User: My starting design is a nanobody against the bacterial molybdopterin synthase sulfur carrier subunit.

Target: MDKTVHLQYFAILREQRGADRETLTTQAATLRDLYDALAREHGFTLTAAQVRPAVNEAVADWDRAIEDGDRIVFLPPVAGG

Starting design: EVQLVESGGGLVQAGESLRLSCAASGSDFEPDVMGWYRQPPGKQREGVAAIHSNGLTLYAESVKGRFAISKANAKNTVYLQMNSLRPEDTAVYYCKVVIRGRQYWGQGTQVTVSS

The two are predicted to dock like this:
Amino acid sequence: MDKTVHLQYFAILREQRGADRETLTTQAATLRDLYDALAREHGFTLTAAQVRPAVNEAVADWDRAIEDGDRIVFLPPVAGG
Amino acid sequence: EVQLVESGGGLVQAGESLRLSCAASGSDFEPDVMGWYRQPPGKQREGVAAIHSNGLTLYAESVKGRFAISKANAKNTVYLQMNSLRPEDTAVYYCKVVIRGRQYWGQGTQVTVSS
């Protein structure tokens, strides 16, 4: 099942991805599946254990199902502040 | 040594189709990810589509419904079917594969879509 999602990247993930934002269509089932796929493709060095996912401005579990239209952020560890 | 051979580019009119191919050789391991990126004239390289070893696909929204990525595992080959081409799709298209965390890039193939 294809879902369109809106991703925003910060800090090291933005650098590794090479973009601030993107809109993708994918069949990934969960946030973890999506993150693992993006990490494989773009060489993210942070594991899911080091990152906190958020969907639609709320912290989410890695096992959360992705829904069409989700606005997804993967939050790396805070450096300062 | 991993080598990527891209083919299928060319000059077409808007509305026509092209099919790109990229064959990966020189590794004992199957690619974890195979994909296509493009660099339009004067712009940054952007992602187009990717297919993972588990069959999961990702597409840029700009090509959704027009482009389809597929692979032939026995040949370590990835394809990009590009339908309903627009002048905005004009770019050098690059194959990329990821094998055990290392990224390999093809030399690029030109796709030009005239109006």

How does it sit?

Expert: Numbering each chain sequentially, without an antibody scheme, the binder's CDR2 and the framework after it run alongside a target strand, with binder T57, Y59 and E61 making backbone hydrogen bonds between target T23 and Q27. Binder V33, Y37, H52 and K96 meet a neighbouring helix bearing target A37, R40 and E41. All structures and outcomes here are computed rather than measured, and may be mistaken.

User: Call the best design so far the incumbent. The first replacement is H52F in CDR2, where the histidine rests against target A37 and R40 and hydrogen-bonds to R40. Is this variant predicted to bind worse than the incumbent?

Expert: Yes, far worse, and no reliable pose emerges. Phenylalanine keeps a ring but lacks histidine's nitrogens, so losing the hydrogen bond is a likely cause.

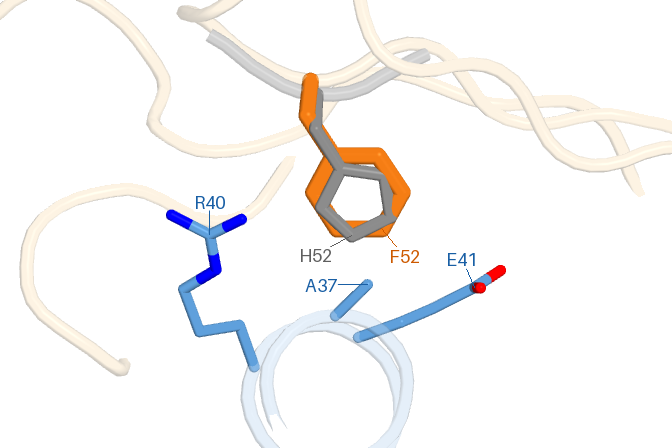
H52F beside target A37, R40 and E41, with the old side chain gray, the new one orange and target residues blue. Dashes in these pictures mark polar contacts in a single prediction; the description keeps to bonds found in a majority of the models.

User: Next is V98I in CDR3, where the valine only grazes target R40 and E41. Describe the predicted binding consequence.

Expert: Decline, and a large one. The binder cannot be placed with confidence. There may be no room for an extra carbon beside the helix, though such light contact hardly explains the drop.

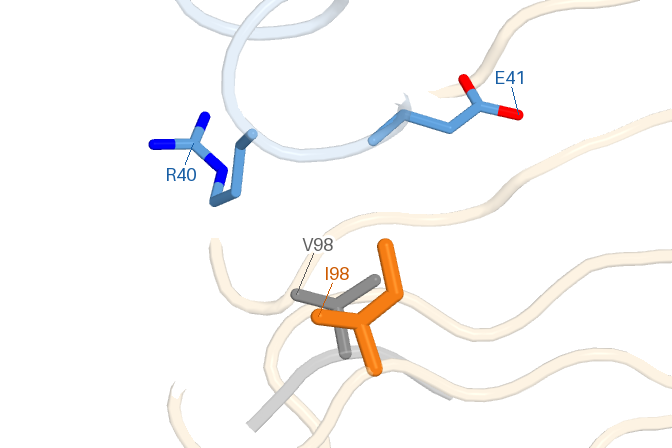
V98I with target R40 and E41.

User: In CDR2, L56 lies against target Q27 and A28, and L58 against target T26. Should L56Y+L58W be avoided?

Expert: Yes, predicted binding drops steeply, leaving no dependable pose. Two large aromatic rings could hold CDR2 too far from the target strand for backbone pairing, but their effects cannot be separated.

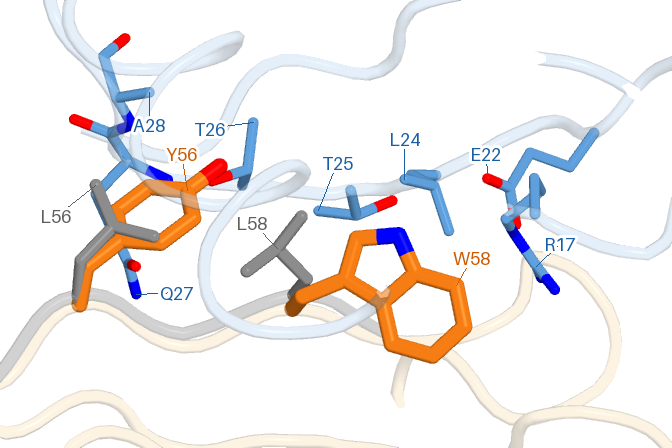
L56Y+L58W laid onto the incumbent's pose, near target L24 through A28.

User: Binder L58 touches target T26, while K96 in CDR3 hydrogen-bonds to the backbone of target E41. Will L58I+K96F let the binder engage more strongly in the predictions?

Expert: No, much less strongly, and its placement is uncertain. Phenylalanine cannot supply lysine's hydrogen bond, and isoleucine branches closer to the backbone than leucine. Either could be responsible.

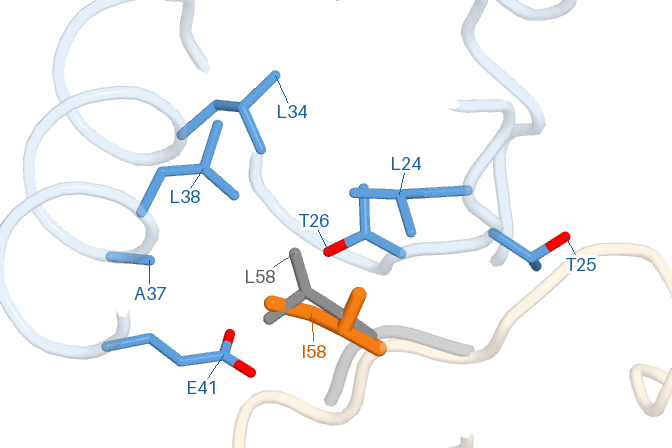
L58I overlaid on the incumbent's pose, among target L24, T26, L38 and E41.

User: H52M replaces the binder histidine that contacts target A37 and bonds to R40. Does it show enhanced predicted affinity over the incumbent?

Expert: No, greatly diminished. Methionine still reaches target A37 but lets go of R40. Binder K96 gains a salt bridge to target E41, while binder L58 loses target T26. As with phenylalanine, greasy contact seems a poor substitute for histidine's hydrogen bond.

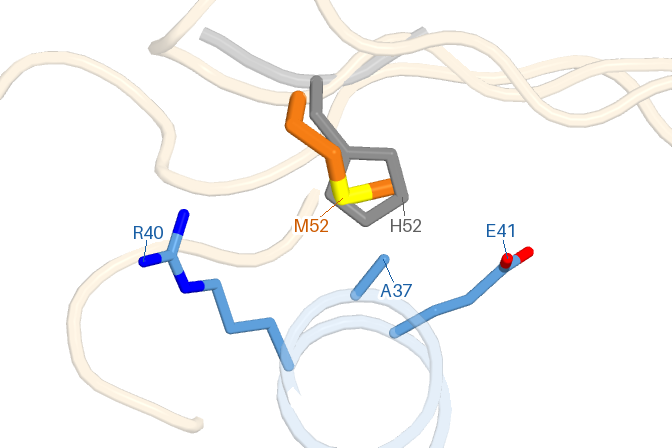
H52M facing target A37, R40 and E41.

User: H52L+T57K changes that histidine along with CDR2's T57, which bonds to target T26 and Q27 through backbone atoms and makes a further hydrogen bond to Q27. Is this design expected to bind worse?

Expert: Yes, much worse, with no trustworthy pose. Leucine also cannot hydrogen-bond to target R40, which fits the earlier results, although the long, charged lysine may contribute.

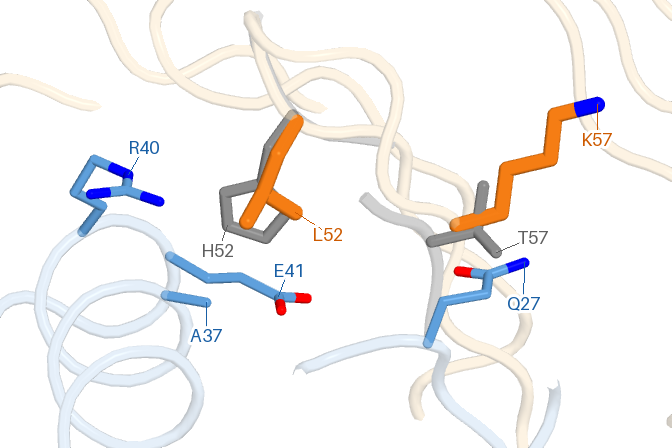
H52L+T57K placed on the incumbent's pose, with target Q27, A37, R40 and E41.

User: In CDR2, A50 just brushes target E41, and L56 leans on target Q27 and A28. What is predicted for A50Y+L56T?

Expert: Decline, a severe one. No clear binding arrangement appears. Tyrosine may crowd the helix where alanine fits, and threonine offers the target loop less nonpolar surface than leucine.

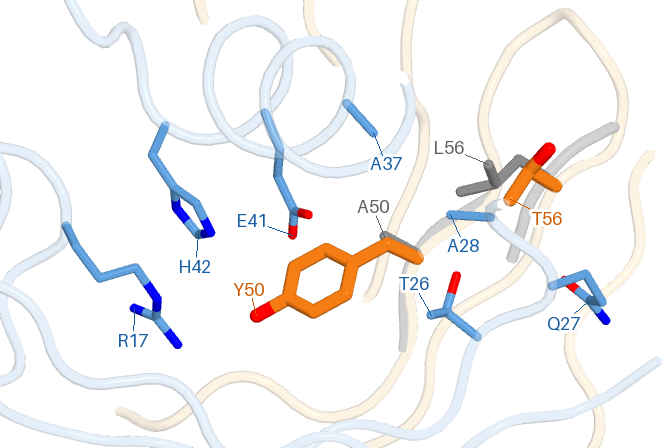
A50Y+L56T superimposed on the incumbent's pose, near target Q27, A28, E41 and H42.

User: Y59 in CDR2 pairs backbone to backbone with target T25. Should Y59K be avoided?

Expert: No, it boosts predicted binding, and this design becomes the incumbent. Lysine keeps the backbone bond, while binder L58 trades its contact with target T26 for one with L38. That leucine-to-leucine packing may help, since the lysine side chain itself gains no contact to explain the improvement.

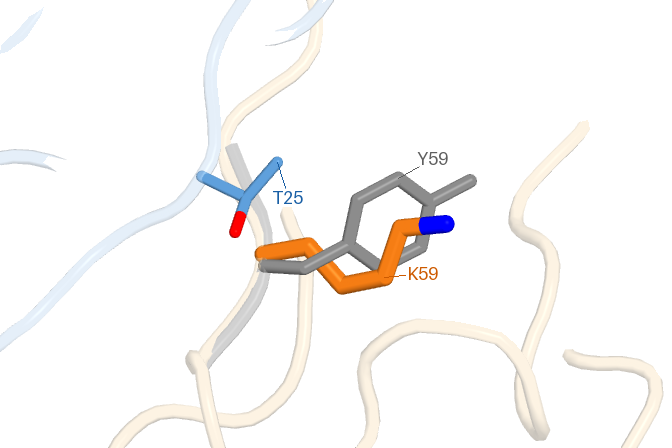
Y59K next to target T25.

User: With Y59K carried forward, binder L58 nestles against target L24 and L38, and binder V98 against target E41. Will L58S+V98Y strengthen the modelled engagement?

Expert: No, it is predicted to be far weaker, without a settled pose. Small, polar serine would leave the target leucines poorly covered, and tyrosine may be too bulky at a position where even isoleucine fares badly.

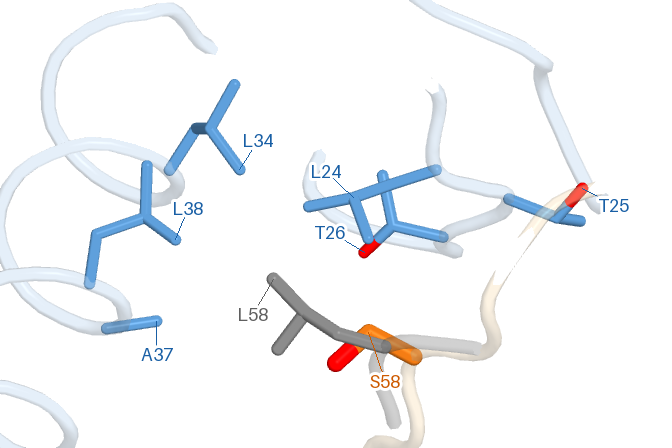
L58S laid onto the incumbent's pose, among target L24, T26, L34 and L38.

User: In CDR1, D32 has no lasting target contact, while V33 sits against target R40 and E41. Does D32N+V33F show enhanced computed affinity?

Expert: No, sharply diminished, and the binder's position is unresolved. Phenylalanine may overfill valine's space against the helix. Removing a negative charge near target R40 could matter too.

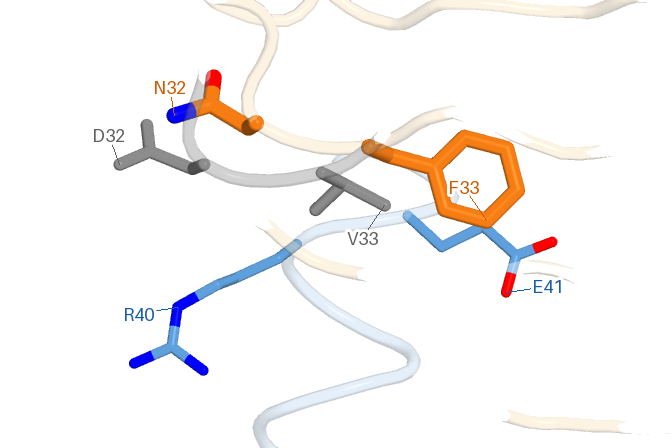
D32N+V33F with target R40 and E41.

User: N54 in CDR2 lightly touches target R40, and Q103 in CDR3 hydrogen-bonds to the backbone of target H42. Is N54Y+Q103K predicted to bind worse than the incumbent?

Expert: Yes, far worse. Yet the tyrosine packs against target R40 and hydrogen-bonds to it, and the lysine keeps the bond to target H42 while adding packing there. Binder D32 and H52 also gain packing with target R40, and binder L58 with target T26. These contacts do not explain the loss.

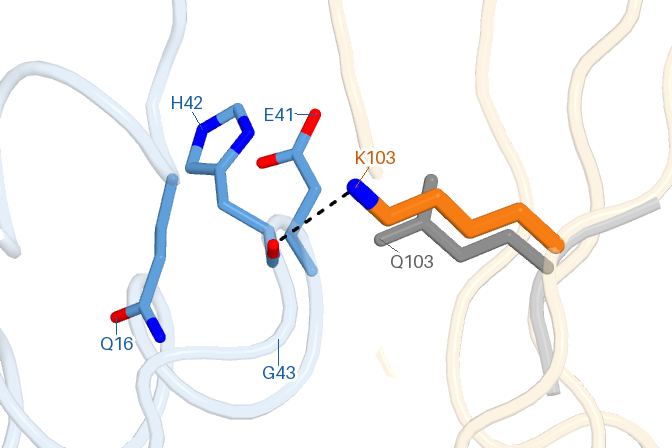
Q103K near target Q16, E41, H42 and G43.

User: V33N alone replaces the CDR1 valine lying against target R40 and E41. What is the prediction?

Expert: Decline, by a wide margin, with no convincing pose. Arginine and glutamate have nonpolar stems beneath their charged tips, and a compact valine probably covers these better than polar asparagine does.

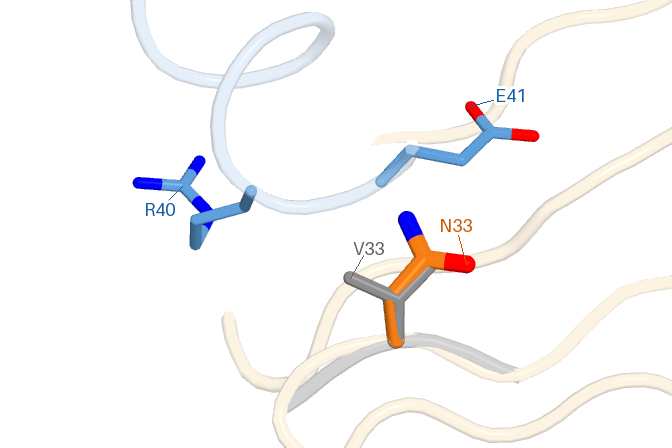
V33N overlaid on the incumbent's pose, beside target R40 and E41.

User: Binder T57 hydrogen-bonds to target T26 and Q27, and binder L58 contacts target L24 and L38. Should T57N+L58E be avoided?

Expert: Yes, predicted binding falls heavily. Asparagine bonds to target Q27 but no longer to T26. Glutamate touches target L24 and T26, leaves L38 and comes close to the like charge of target E41. Binder E61 also loses its backbone bond to target T23. Repulsion and frayed strand pairing are plausible causes, though neither replacement is tested alone.

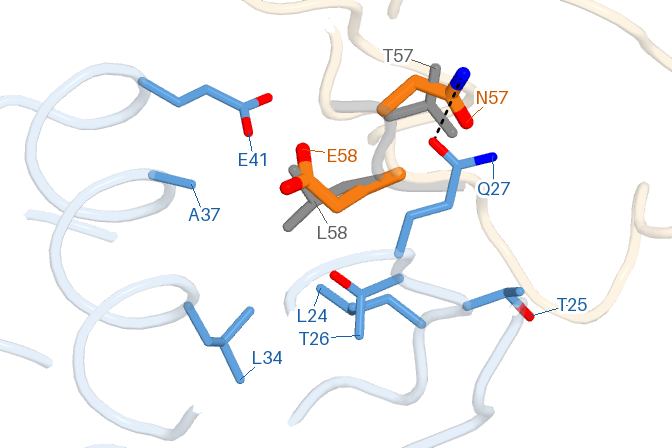
T57N+L58E with target L24, T26, Q27 and E41.

User: Binder L56 rests on target Q27 and A28, while I99 in CDR3 makes no consistent contact. Is L56N+I99L expected to engage the target more strongly?

Expert: No, much less strongly, and no pose is reliable. Asparagine may give up leucine's nonpolar fit against the loop, although I99L could also alter the shape of CDR3.

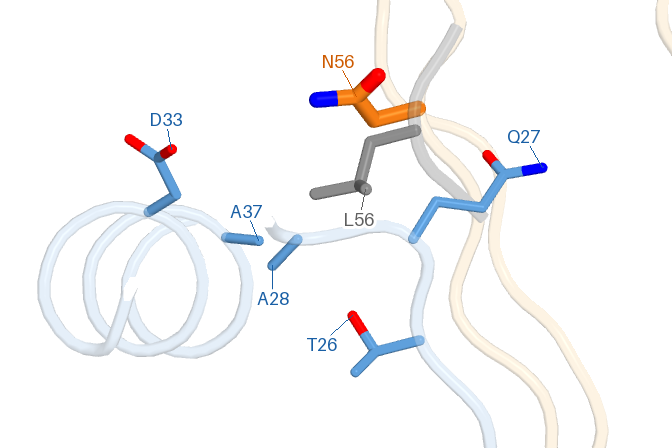
L56N near target T26, Q27 and A28.

User: L56I+L58A changes both CDR2 leucines, the first touching target Q27 and A28, the second target L24 and L38. Does it show enhanced predicted affinity?

Expert: No, strongly diminished, with the binder's placement in doubt. Both positions stay nonpolar, so size and shape seem to count: alanine may fall short of the target leucines, and isoleucine may fit the loop less well.

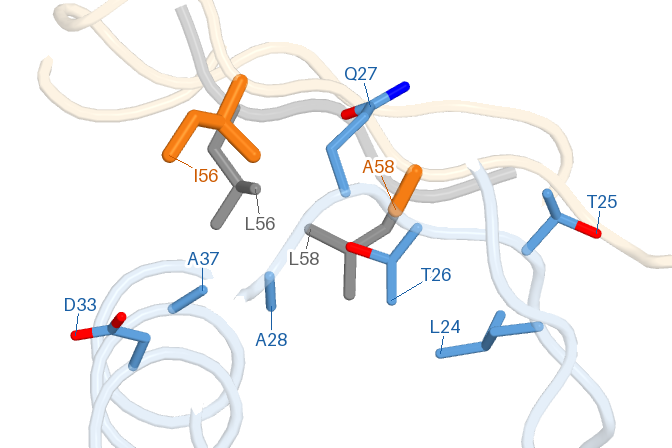
L56I+L58A placed on the incumbent's pose, along target L24 through A28.

User: D28 in CDR1 makes no persistent contact with the target, and binder K59 pairs with the backbone of target T25. Is D28T+K59V predicted to bind worse than the incumbent?

Expert: No, better, so both replacements are kept. The threonine likewise has no steady contact, and valine preserves the bond to target T25. Valine favors strand conformations and might steady the pairing, but the contacts do not explain the gain, and neither replacement can take sole credit.

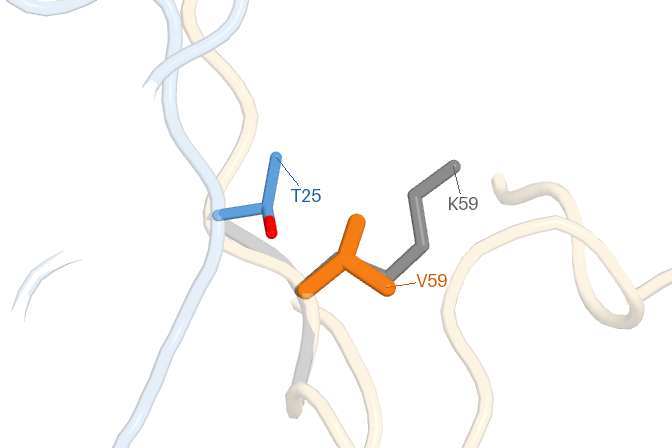
K59V beside target T25.

User: Which design is best overall?

Expert: The one carrying D28T+Y59V relative to the start, reached by way of Y59K. It is predicted to bind far better than the starting design, with a confidently modelled interface.

Final design: EVQLVESGGGLVQAGESLRLSCAASGSTFEPDVMGWYRQPPGKQREGVAAIHSNGLTLVAESVKGRFAISKANAKNTVYLQMNSLRPEDTAVYYCKVVIRGRQYWGQGTQVTVSS

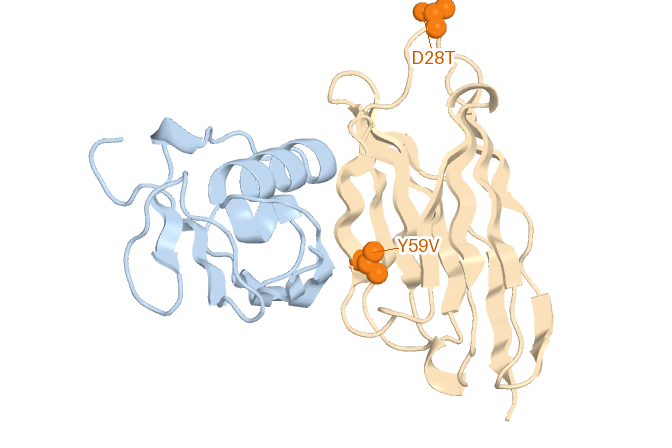
The whole final complex, with the target pale blue, the binder pale orange and side chains that differ from the start as orange spheres.

User: What does this target want from a binder?

Expert: The predictions favor a binder that pairs with its strand and fits closely against the adjacent helix. Binder positions 57, 59 and 61 supply backbone bonds along target T23 to Q27. Position 59 keeps its bond with tyrosine, lysine or valine, and the best design has valine. Leucine is favored at binder 56, against target Q27 and A28, and at binder 58, against target L24 and L38, though every replacement of these leucines comes paired with another change.

At the helix, the predictions favor compact, nonpolar V33 and V98 on the binder, against target R40 and E41, and histidine at binder 52 to both pack and hydrogen-bond with target R40. Binder Y37 bonds to target E41, while binder K96 and Q103 bond to the backbones of target E41 and H42, respectively.

They argue against nonpolar substitutes for binder H52, extra bulk facing the helix, a polar residue at binder 33 and, less certainly, negative charge at binder 58. Added contacts alone do not ensure better predicted binding, and the favored designs preserve the side chains that already pack against the target.